Target, a bacterial DNA-binding transcriptional regulator of the MarR family: MHEAVARRAGLSGTDHKYLGFLIEKGQMTAGELSTLTGLTTGAVTGLIDRFEKKNLVKRRFAQDDRRKVIIEPNTEIILSLLVPLYEEFRSKSEELMASFSNEEIKVIETYFSKAIDIMTETTHKLNGKQS

Starting antibody Fv: VH: EVQLQQSGADLVKPGASVKLSCTASGFYLGIISIHWVKQRPEQGLEWIGRISPRSGSIKYDPKFQGKATITTDTSSNTAYLQLSSLTSEDTAVYYCASLIKFGKVSVIYWGQGTSVTVSS VL: DIQMTQSPASLSASVGETVTITCRASGNIDYGLAWYQQKQGKSPQLLVYSASRLRDGVPSRFSGSGSGTQYSLKINSLQPEDFGSYYCQHEDDDPLTFGGGTKLEIK

Structure prediction before any mutation:
């Protein structure tokens, strides 16, 4: 799903995630983006270059420190690109959920709850073996 | 780019009804919220109601319940506001506005407004 | 529902001055606040969203700030084109809640 949305927008499979960080924060330094993404400085530079080429971000220097590069998202351009694709998916997901009765949804919820319990018990047993 | 184009100014008689239109471009109407806002001369902005993109549900401010009717035509990407039983209190500019939300970020785009004048 | 109290209702200032308009929410809105400029006969135009983020193309002499229930719009070095009405708005889609407005007039 994420890859399909990114491909339609001309982006790599993880690029939409990085744009999400930028939109949530409003702006950030290249260093902050490196920290949030776990990418190296060189990888962040390449990411920003791709986004700038697509007019998704702008670079500027901080007024108080010219060595500090600030990355500003072009929020409205990013929203106009991504929101229609994600909203189409959300709408279809809502239709899917509506195709189930309340009783069927309860069964699905019970299944996931029990599956989580099994995973939790297995993890606990693996961690607690020495007692 | 999102653009909202509204219908032209309207002169109407008391007691009549009027139907205003708002055509969206740049976004499919069924994926954005469309809000209607009233502004009387020299007054502030009053929220009338909206239609939700996901459910298609419609909500009105209680003040406009029975006065305003919001509808849409997705095939023409157009939202409508119908105002009934018009009085001089309905003389105002009416805006449509599109709310676009992604996560915690939201942006509102405004139409140019439609002037409605109710005169005898 | 959240109520927005905006002040002052009107303000006179000269070109080159700095002005501040405030907006108080009746409850915590967690930076969910937008500022609009409206020129006579025109629709509202977004200046600031999410309390402090400038819309693309808005001059840097505009700045938004605040948190919780208290927010401000500051306009440094007023220009002739800055005169008009200003509104704050709580960024919620049910309902849209507006402040009462501030009319900024040339002194």
């Amino acid at each position: 799903m994420h890859e399909a949305v990114a491909r339609r927008a001309g982006l790599s499979g993880t690029d939409h995630k990085y744009l999400g960080f930028l939109i949530e924060k409003g702006q950030m330094t290249a260093g902050e983006l490196s920290t949030l993404t776990g990418l190296t400085t060189g990888a962040v530079t390449g990411l920003i270059d791709r986004f700038e080429k697509k007019n998704l971000v702008k670079r500027r220097f901080a007024q108080d420190d010219r060595r500090k590069v600030i990355i500003e998202p072009n929020t409205e351009i990013i929203l106009s690109l991504l929101v229609p694709l994600y909203e189409e998916f959300r709408s279809k997901s809502e239709e899917l959920m509506a195709s189930f009765s309340n009783e069927e949804i309860k069964v699905i919820e019970t299944y996931f709850s029990k599956a989580i319990d099994i995973m939790t018990e297995t993890t606990h047993k693996l961690n607690g073996k020495q007692s | 780019e999102v653009q909202l184009q509204q219908s032209g100014a309207d002169l109407v008689k008391p007691g009549a009804s009027v139907k205003l239109s708002c055509t969206a471009s740049g976004f499919y109407l069924g994926i954005i919220s469309i809000h209607w806002v009233k502004q009387r001369p020299e007054q502030g902005l009053e929220w009338i109601g909206r239609i939700s993109p996901r459910s298609g549900s419609i909500k009105y401010d209680p003040k406009f319940q029975g006065k305003a009717t919001i509808t849409t035509d997705t095939s023409s990407n157009t939202a409508y506001l119908q105002l009934s039983s018009l009085t001089s209190e309905d003389t105002a500019v009416y805006y449509c506005a599109s709310l676009i939300k992604f996560g915690k970020v939201s942006v509102i785009y405004w139409g140019q407004g439609t002037s409605v004048t109710v005169s005898s | 529902d959240i109520q927005m109290t905006q002040s002052p209702a009107s303000l006179s200032a000269s070109v080159g001055e700095t002005v501040t308009i405030t907006c108080r929410a009746s409850g915590n809105i967690d930076y969910g606040l937008a500022w609009y400029q409206q020129k006579q006969g025109k629709s509202p135009q977004l200046l600031v969203y999410s309390a402090s983020r400038l819309r693309d193309g808005v001059p840097s002499r505009f700045s938004g700030s605040g948190s919780g229930t208290q927010y401000s719009l500051k306009i440094n070095s007023l220009q002739p084109e800055d005169f008009g009405s200003y509104y704050c708005q709580h960024e919620d889609d049910d309902p849209l809640t507006f402040g009462g407005g501030t009319k900024l007039e040339i002194k």

The site is mostly helical. The heavy chain covers a hydrophobic patch formed by target L79, V83 and P84, the light chain meets target T75 and the stretch from I23 to G26, and both converge on target E76. Binder residues are labelled heavy or light, and numbering is sequential along each chain. None of these antibodies has been made or assayed, and all structures and binding effects are predictions.

In terms of predicted binding, trial 1, heavy I31Q/R54P/Y109G with light R55Y, is a step backward from the starting design. No reliable pose emerges, so only the old contacts can guide interpretation. Heavy Y109 hydrogen-bonds to target E76, while light R55 and heavy R54 form salt bridges with target E76 and E94, respectively. Removing these carboxylate partners together plausibly explains the loss.

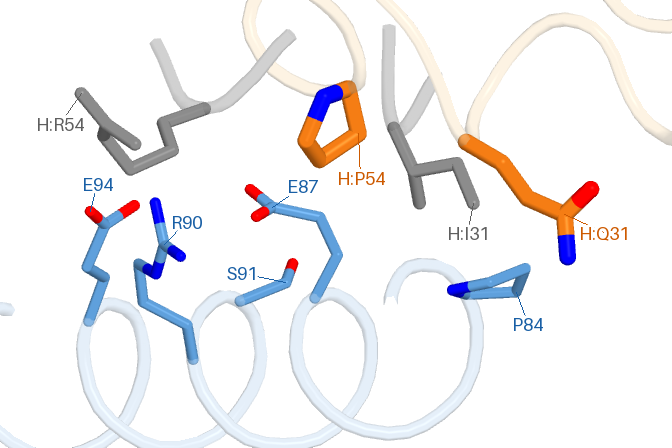
Heavy R54P/I31Q overlaid on the earlier pose, with old side chains gray, new ones orange, and target residues including P84, E87 and E94 blue. In every panel, a dashed line is a polar contact in that particular model; some don't hold up in repeat predictions, and the text doesn't count them.

Swapped into the starting design in trial 2, heavy S52R/I100W greatly boosts predicted binding. In CDR-H3, heavy I100 touches only target L79, whereas the tryptophan spreads over S80, V83 and P84. The pose shifts, with heavy F27 leaving those same residues and heavy F102 gaining target I23. Heavy position 52 has no persistent contact before or after, so the broad indole is the likelier contributor, although neither mutation is tried alone. Both are carried forward.

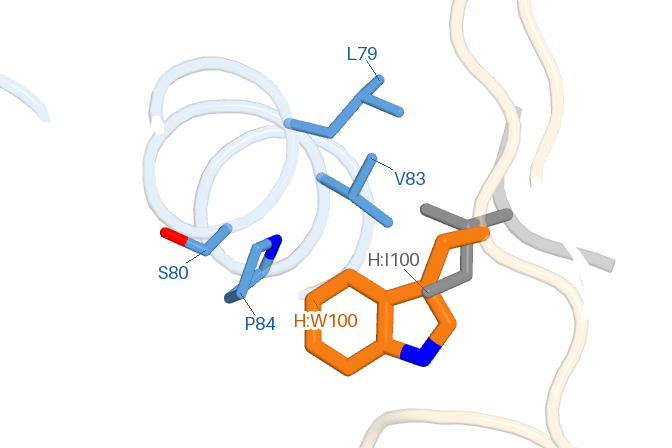
Heavy I100W with target L79, S80, V83 and P84.

Introducing heavy I31A/F102N/V107K with light Y49S in trial 3 gives a steep decline in predicted binding. The variant cannot be placed confidently. In the best design so far, heavy F102 rests against target G20, I23 and E24, and heavy V107 against E76 and L79. Polar or charged replacements probably cover the nonpolar parts of this surface poorly.

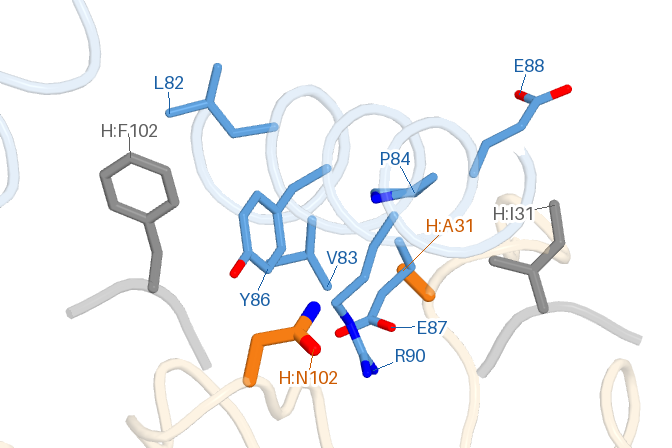
Heavy F102N/I31A overlaid on the earlier pose, near target L82, P84, Y86 and E87.

For trial 4, heavy V105A/V107F with light Y49R/R53K, the computed call is much worse. The new contacts are uncertain. Both original valines lie against target L79, which alanine may leave exposed and phenylalanine may crowd. The light mutations also endanger hydrogen bonds from Y49 to target T75 and from R53 to the target backbone at I23 and E24.

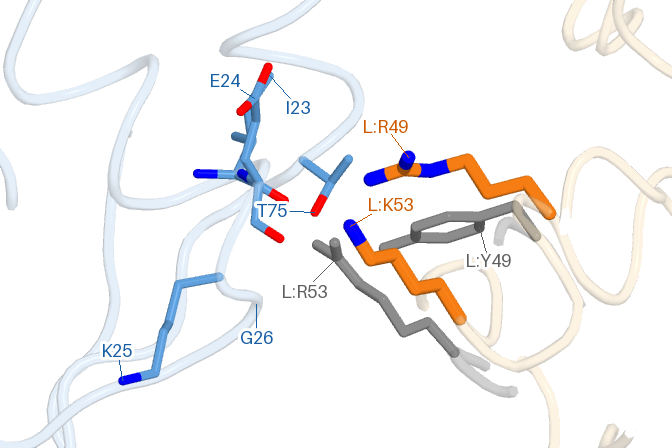
Light R53K/Y49R overlaid on the earlier pose, near target I23, E24 and T75.

In terms of modelled binding, trial 5, heavy I31L/R54Y with light R53G/R55Q, is a large step backward. It yields no dependable pose. The replaced arginines all make polar contacts: heavy R54 now pairs with target E95, light R55 pairs with E76, and light R53 bonds to the target backbone. Neutral residues cannot preserve the salt bridges, which may account for part of the drop.

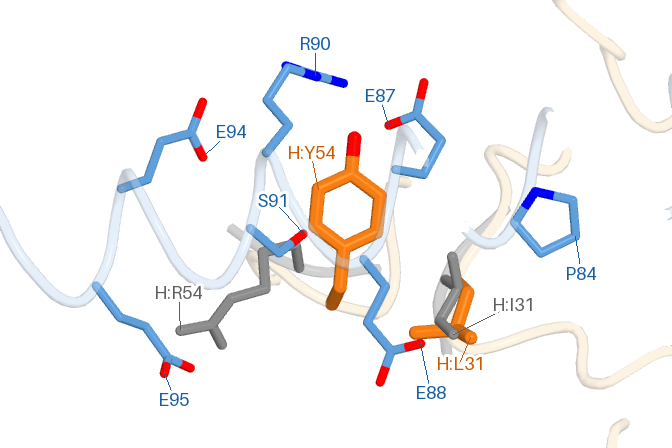
Heavy I31L/R54Y overlaid on the earlier pose, near target P84, S91 and E95.

Swapped into the best design so far in trial 6, heavy Y109M with light Y49F impairs predicted binding. The methionine still touches target E76 and the phenylalanine still touches T75, but the hydrogen bonds made by the tyrosines disappear. This suggests that at least one hydroxyl supplies something that packing alone cannot.

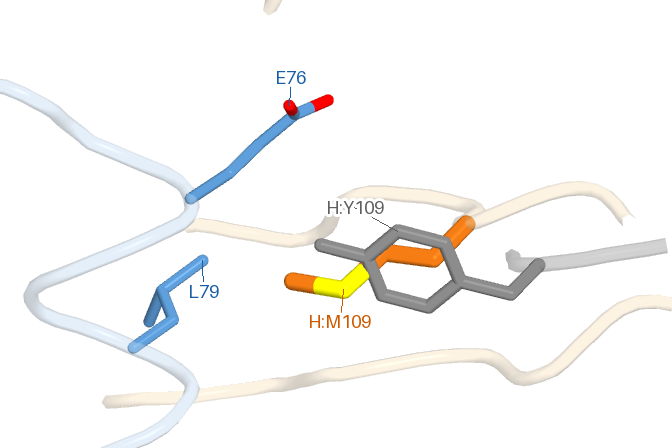
Heavy Y109M with target E76 and L79.

Introducing heavy F102N/G103I with light Y49K/R55K in trial 7 brings a sharp fall in expected binding. The pose is unresolved. The mutations remove aromatic rings from target I23 and T75 and put a branched side chain at heavy G103, which only grazes target E24 but may help the loop turn. Lysine keeps the charge of light R55, yet lacks the forked guanidinium group that suits target E76.

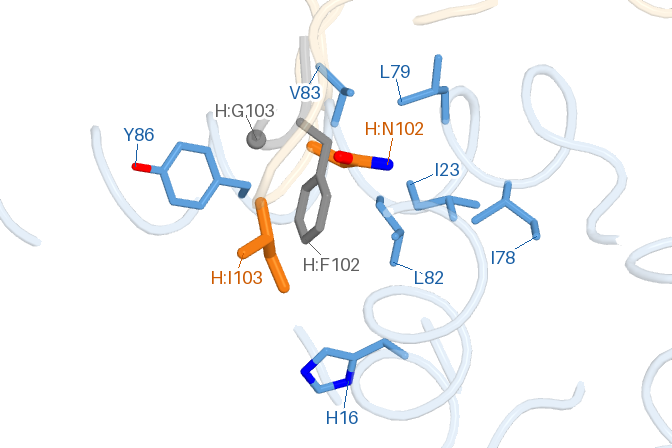
Heavy F102N/G103I overlaid on the earlier pose, near target I23, L79, L82 and Y86.

For trial 8, heavy R54V/G103Y with light R53Y/R55H, the prediction is much weaker binding. No trustworthy complex is available. The same arginines are lost as in trial 5, and the replacements probably cannot reproduce their bonds to target E95, E76 and the backbone at I23 and E24. The added bulk at heavy position 103 may also contribute.

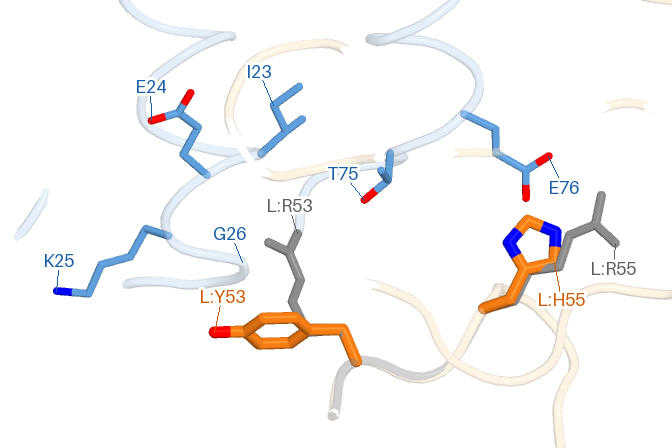
Light R53Y/R55H overlaid on the earlier pose, near target I23, E24 and E76.

In terms of computed binding, trial 9, heavy K101F/V105T, is a major setback. Beforehand, heavy K101 only brushes target V83, and heavy V105 sits against L79. Threonine would bring a hydroxyl to that leucine, but the variant has no reliable pose, and these modest contacts do not explain so large a loss.

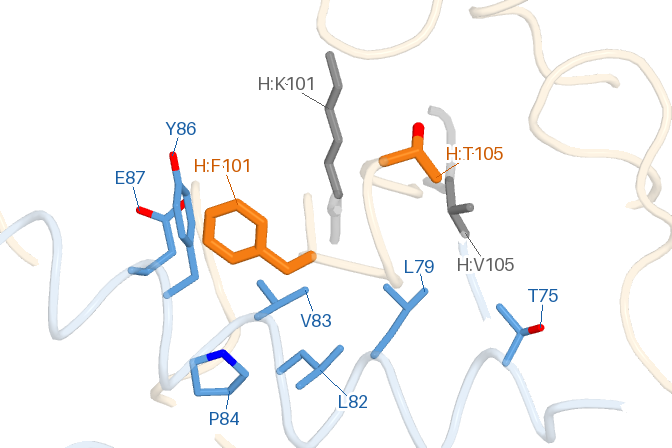
Heavy V105T/K101F overlaid on the earlier pose, near target L79 and V83.

Placed in the best design so far in trial 10, heavy I32V/V105D with light Y49F/R53N severely impairs predicted binding. With the new pose uncertain, one likely cost is a carboxylate beside hydrophobic target L79. In the light chain, phenylalanine cannot hydrogen-bond to target T75, and asparagine may be too short to reach the target backbone.

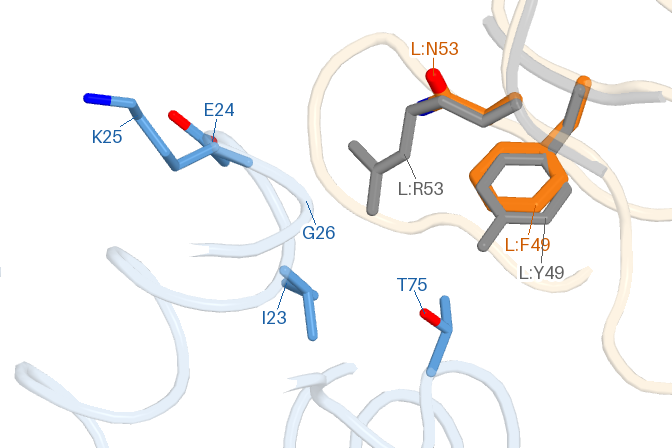
Light R53N/Y49F overlaid on the earlier pose, near target I23, E24 and T75.

Introducing heavy I31D/I32V/V107I with light E91D in trial 11 gives an improvement in predicted binding. Heavy D31 keeps target P84 but loses E87, heavy V32 retreats to glancing contact, and light position 91 still makes no lasting contact. Heavy I107 meets target E76 and L79 as valine does, perhaps filling the space more snugly. Elsewhere, heavy R54 gains target E88 and light R53 gains G26. The benefit cannot be assigned to one mutation, and all four are carried forward.

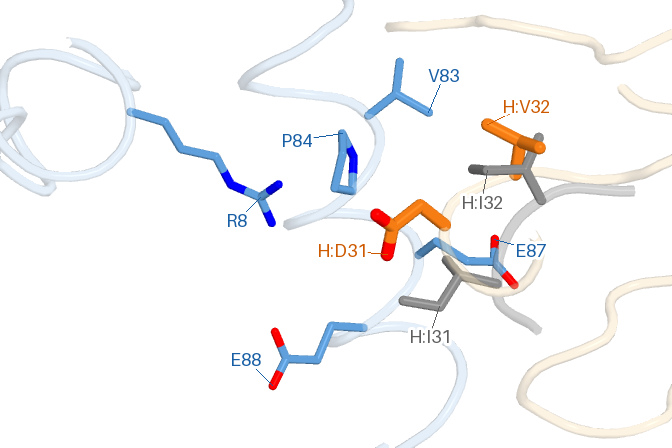
Heavy I31D/I32V with target V83, P84 and E87.

For trial 12, heavy I58T/F102Y, the computed call is essentially no difference. Heavy position 58 stays off the interface, and tyrosine meets target G20, I23, E24 and L82 just as phenylalanine does. This spot appears to accept either ring. Neither mutation is retained.

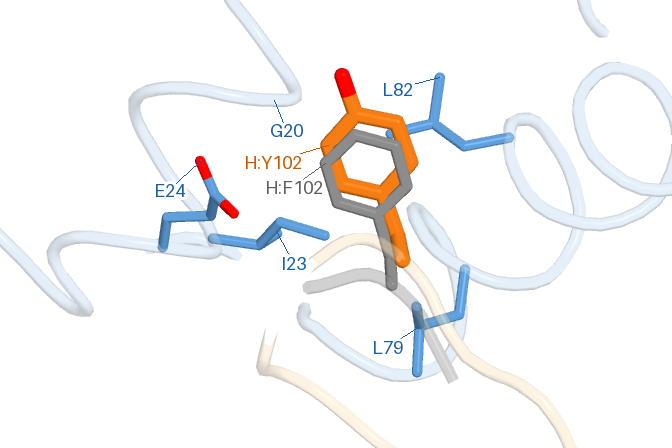
Heavy F102Y with target G20, I23, E24 and L82.

In terms of expected binding, trial 13, heavy R54K/F102M/V105A with light D56I, falls behind the best design so far. Heavy M102 leaves target G20, I23 and E24 and lies against L79, L82 and Y86. Heavy A105 scarcely reaches target L79, and heavy K54 loses E88. Closer contact between light I56 and target N74 apparently fails to compensate.

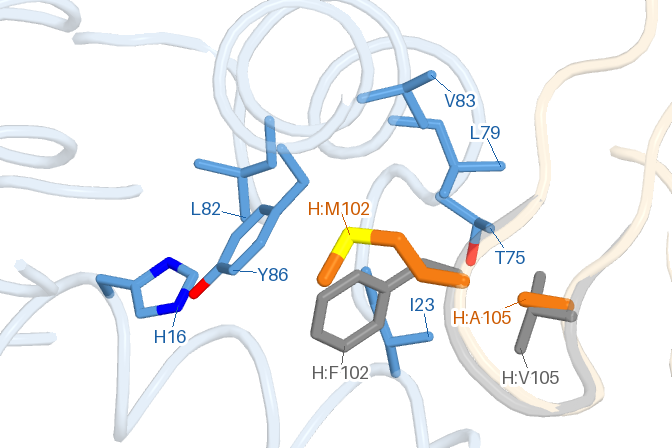
Heavy F102M/V105A with target I23, L79, L82 and Y86.

Swapped in for trial 14, heavy D31Y/K104Y with light Y49H/R55H greatly weakens modelled binding. Heavy Y31 adds a backbone hydrogen bond with target R90, and heavy Y104 settles against E24. However, light H49 loses the hydrogen bond to target T75, and light H55 replaces the salt bridge to E76 with a hydrogen bond. Heavy I107 also loses target E76, so the damage around T75 and E76 may outweigh the additions.

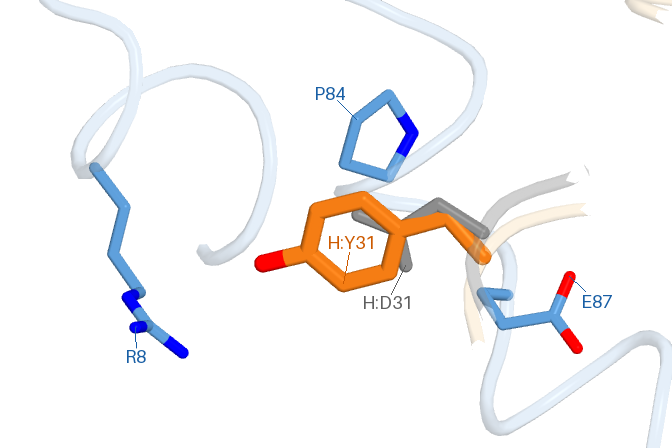
Heavy D31Y with target R8, P84 and E87.

Introducing heavy D31K/W100A in trial 15 produces a decline in predicted binding. Heavy A100 retains target L79 but gives up the tryptophan's contacts with S80, V83 and P84, while heavy K31 brings a positive charge close to target R8. Lost packing and repulsion could both contribute, despite a new salt bridge between heavy R54 and target E88.

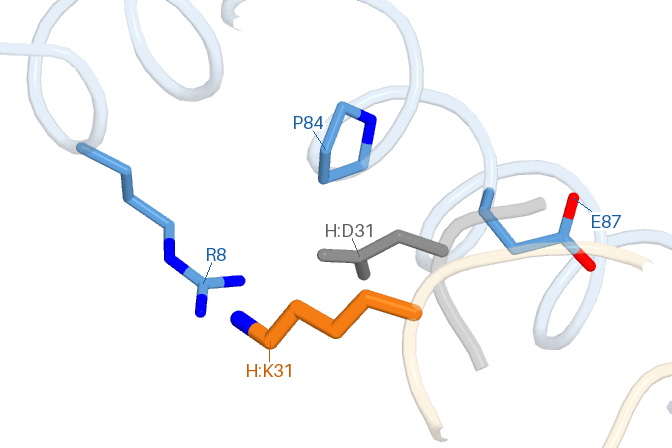
Heavy D31K with target R8, P84 and E87.

For trial 16, heavy Y109I with light R53Y, the predicted call is worse. Heavy I109 loses both the hydrogen bond and the packing against target E76. Light Y53 still touches target G26 but bonds to the backbone of K25 instead of I23 and E24. Either change could be responsible.

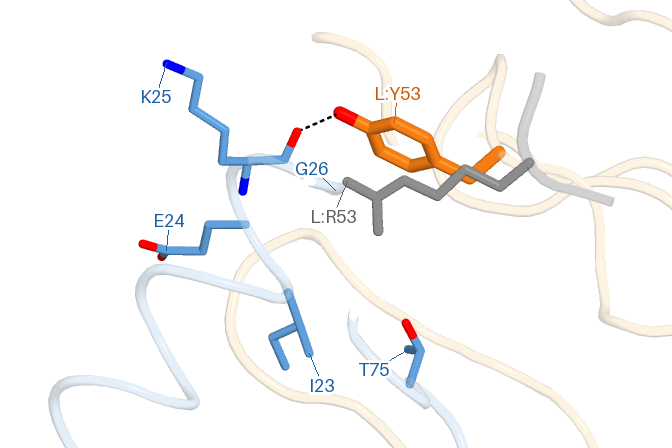
Light R53Y with target I23, E24, K25 and G26.

The best design overall comes from trial 11 and carries heavy I31D/I32V/S52R/I100W/V107I with light E91D. It is predicted to bind far better than the start, and its interface is modelled with moderate confidence.

Final antibody Fv: VH: EVQLQQSGADLVKPGASVKLSCTASGFYLGDVSIHWVKQRPEQGLEWIGRIRPRSGSIKYDPKFQGKATITTDTSSNTAYLQLSSLTSEDTAVYYCASLWKFGKVSIIYWGQGTSVTVSS VL: DIQMTQSPASLSASVGETVTITCRASGNIDYGLAWYQQKQGKSPQLLVYSASRLRDGVPSRFSGSGSGTQYSLKINSLQPEDFGSYYCQHDDDDPLTFGGGTKLEIK

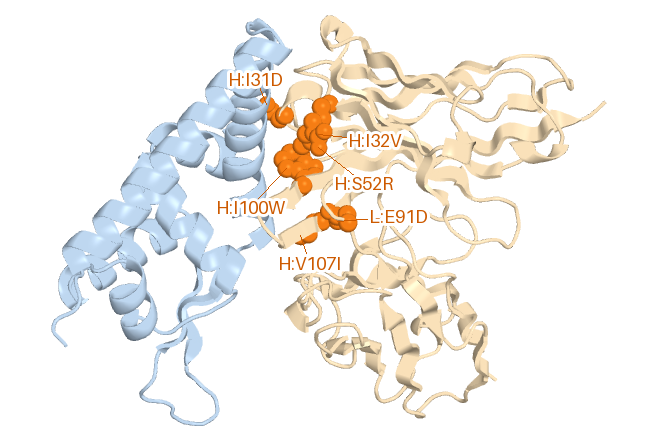
The final complex, with the target pale blue, the binder pale orange, and side chains that differ from the start as orange spheres.

Against this target, the predictions favor a hydrophobic CDR-H3 bordered by polar anchors. The core is tryptophan at heavy 100 across target L79, S80, V83 and P84, phenylalanine or tyrosine at heavy 102 against target G20, I23, E24 and L82, and branched aliphatic residues at heavy 105 and 107 on target L79. The favored anchors are heavy Y109 and light R55 for target E76, light Y49 for target T75, and light R53 for the target backbone at I23 and E24.

At the rim of the final model, heavy R54 lies against target E88 and S91, heavy S55 hydrogen-bonds to target E94, and light D93 pairs with target R90, possibly offsetting the nearby like charge of heavy R52.

The predictions disfavor designs that shrink the core side chains, make the aliphatic ones polar, strip the anchors of their hydroxyl or guanidinium groups, or place a positive charge near target R8. Because every trial combines mutations, each of these single-position preferences remains an inference.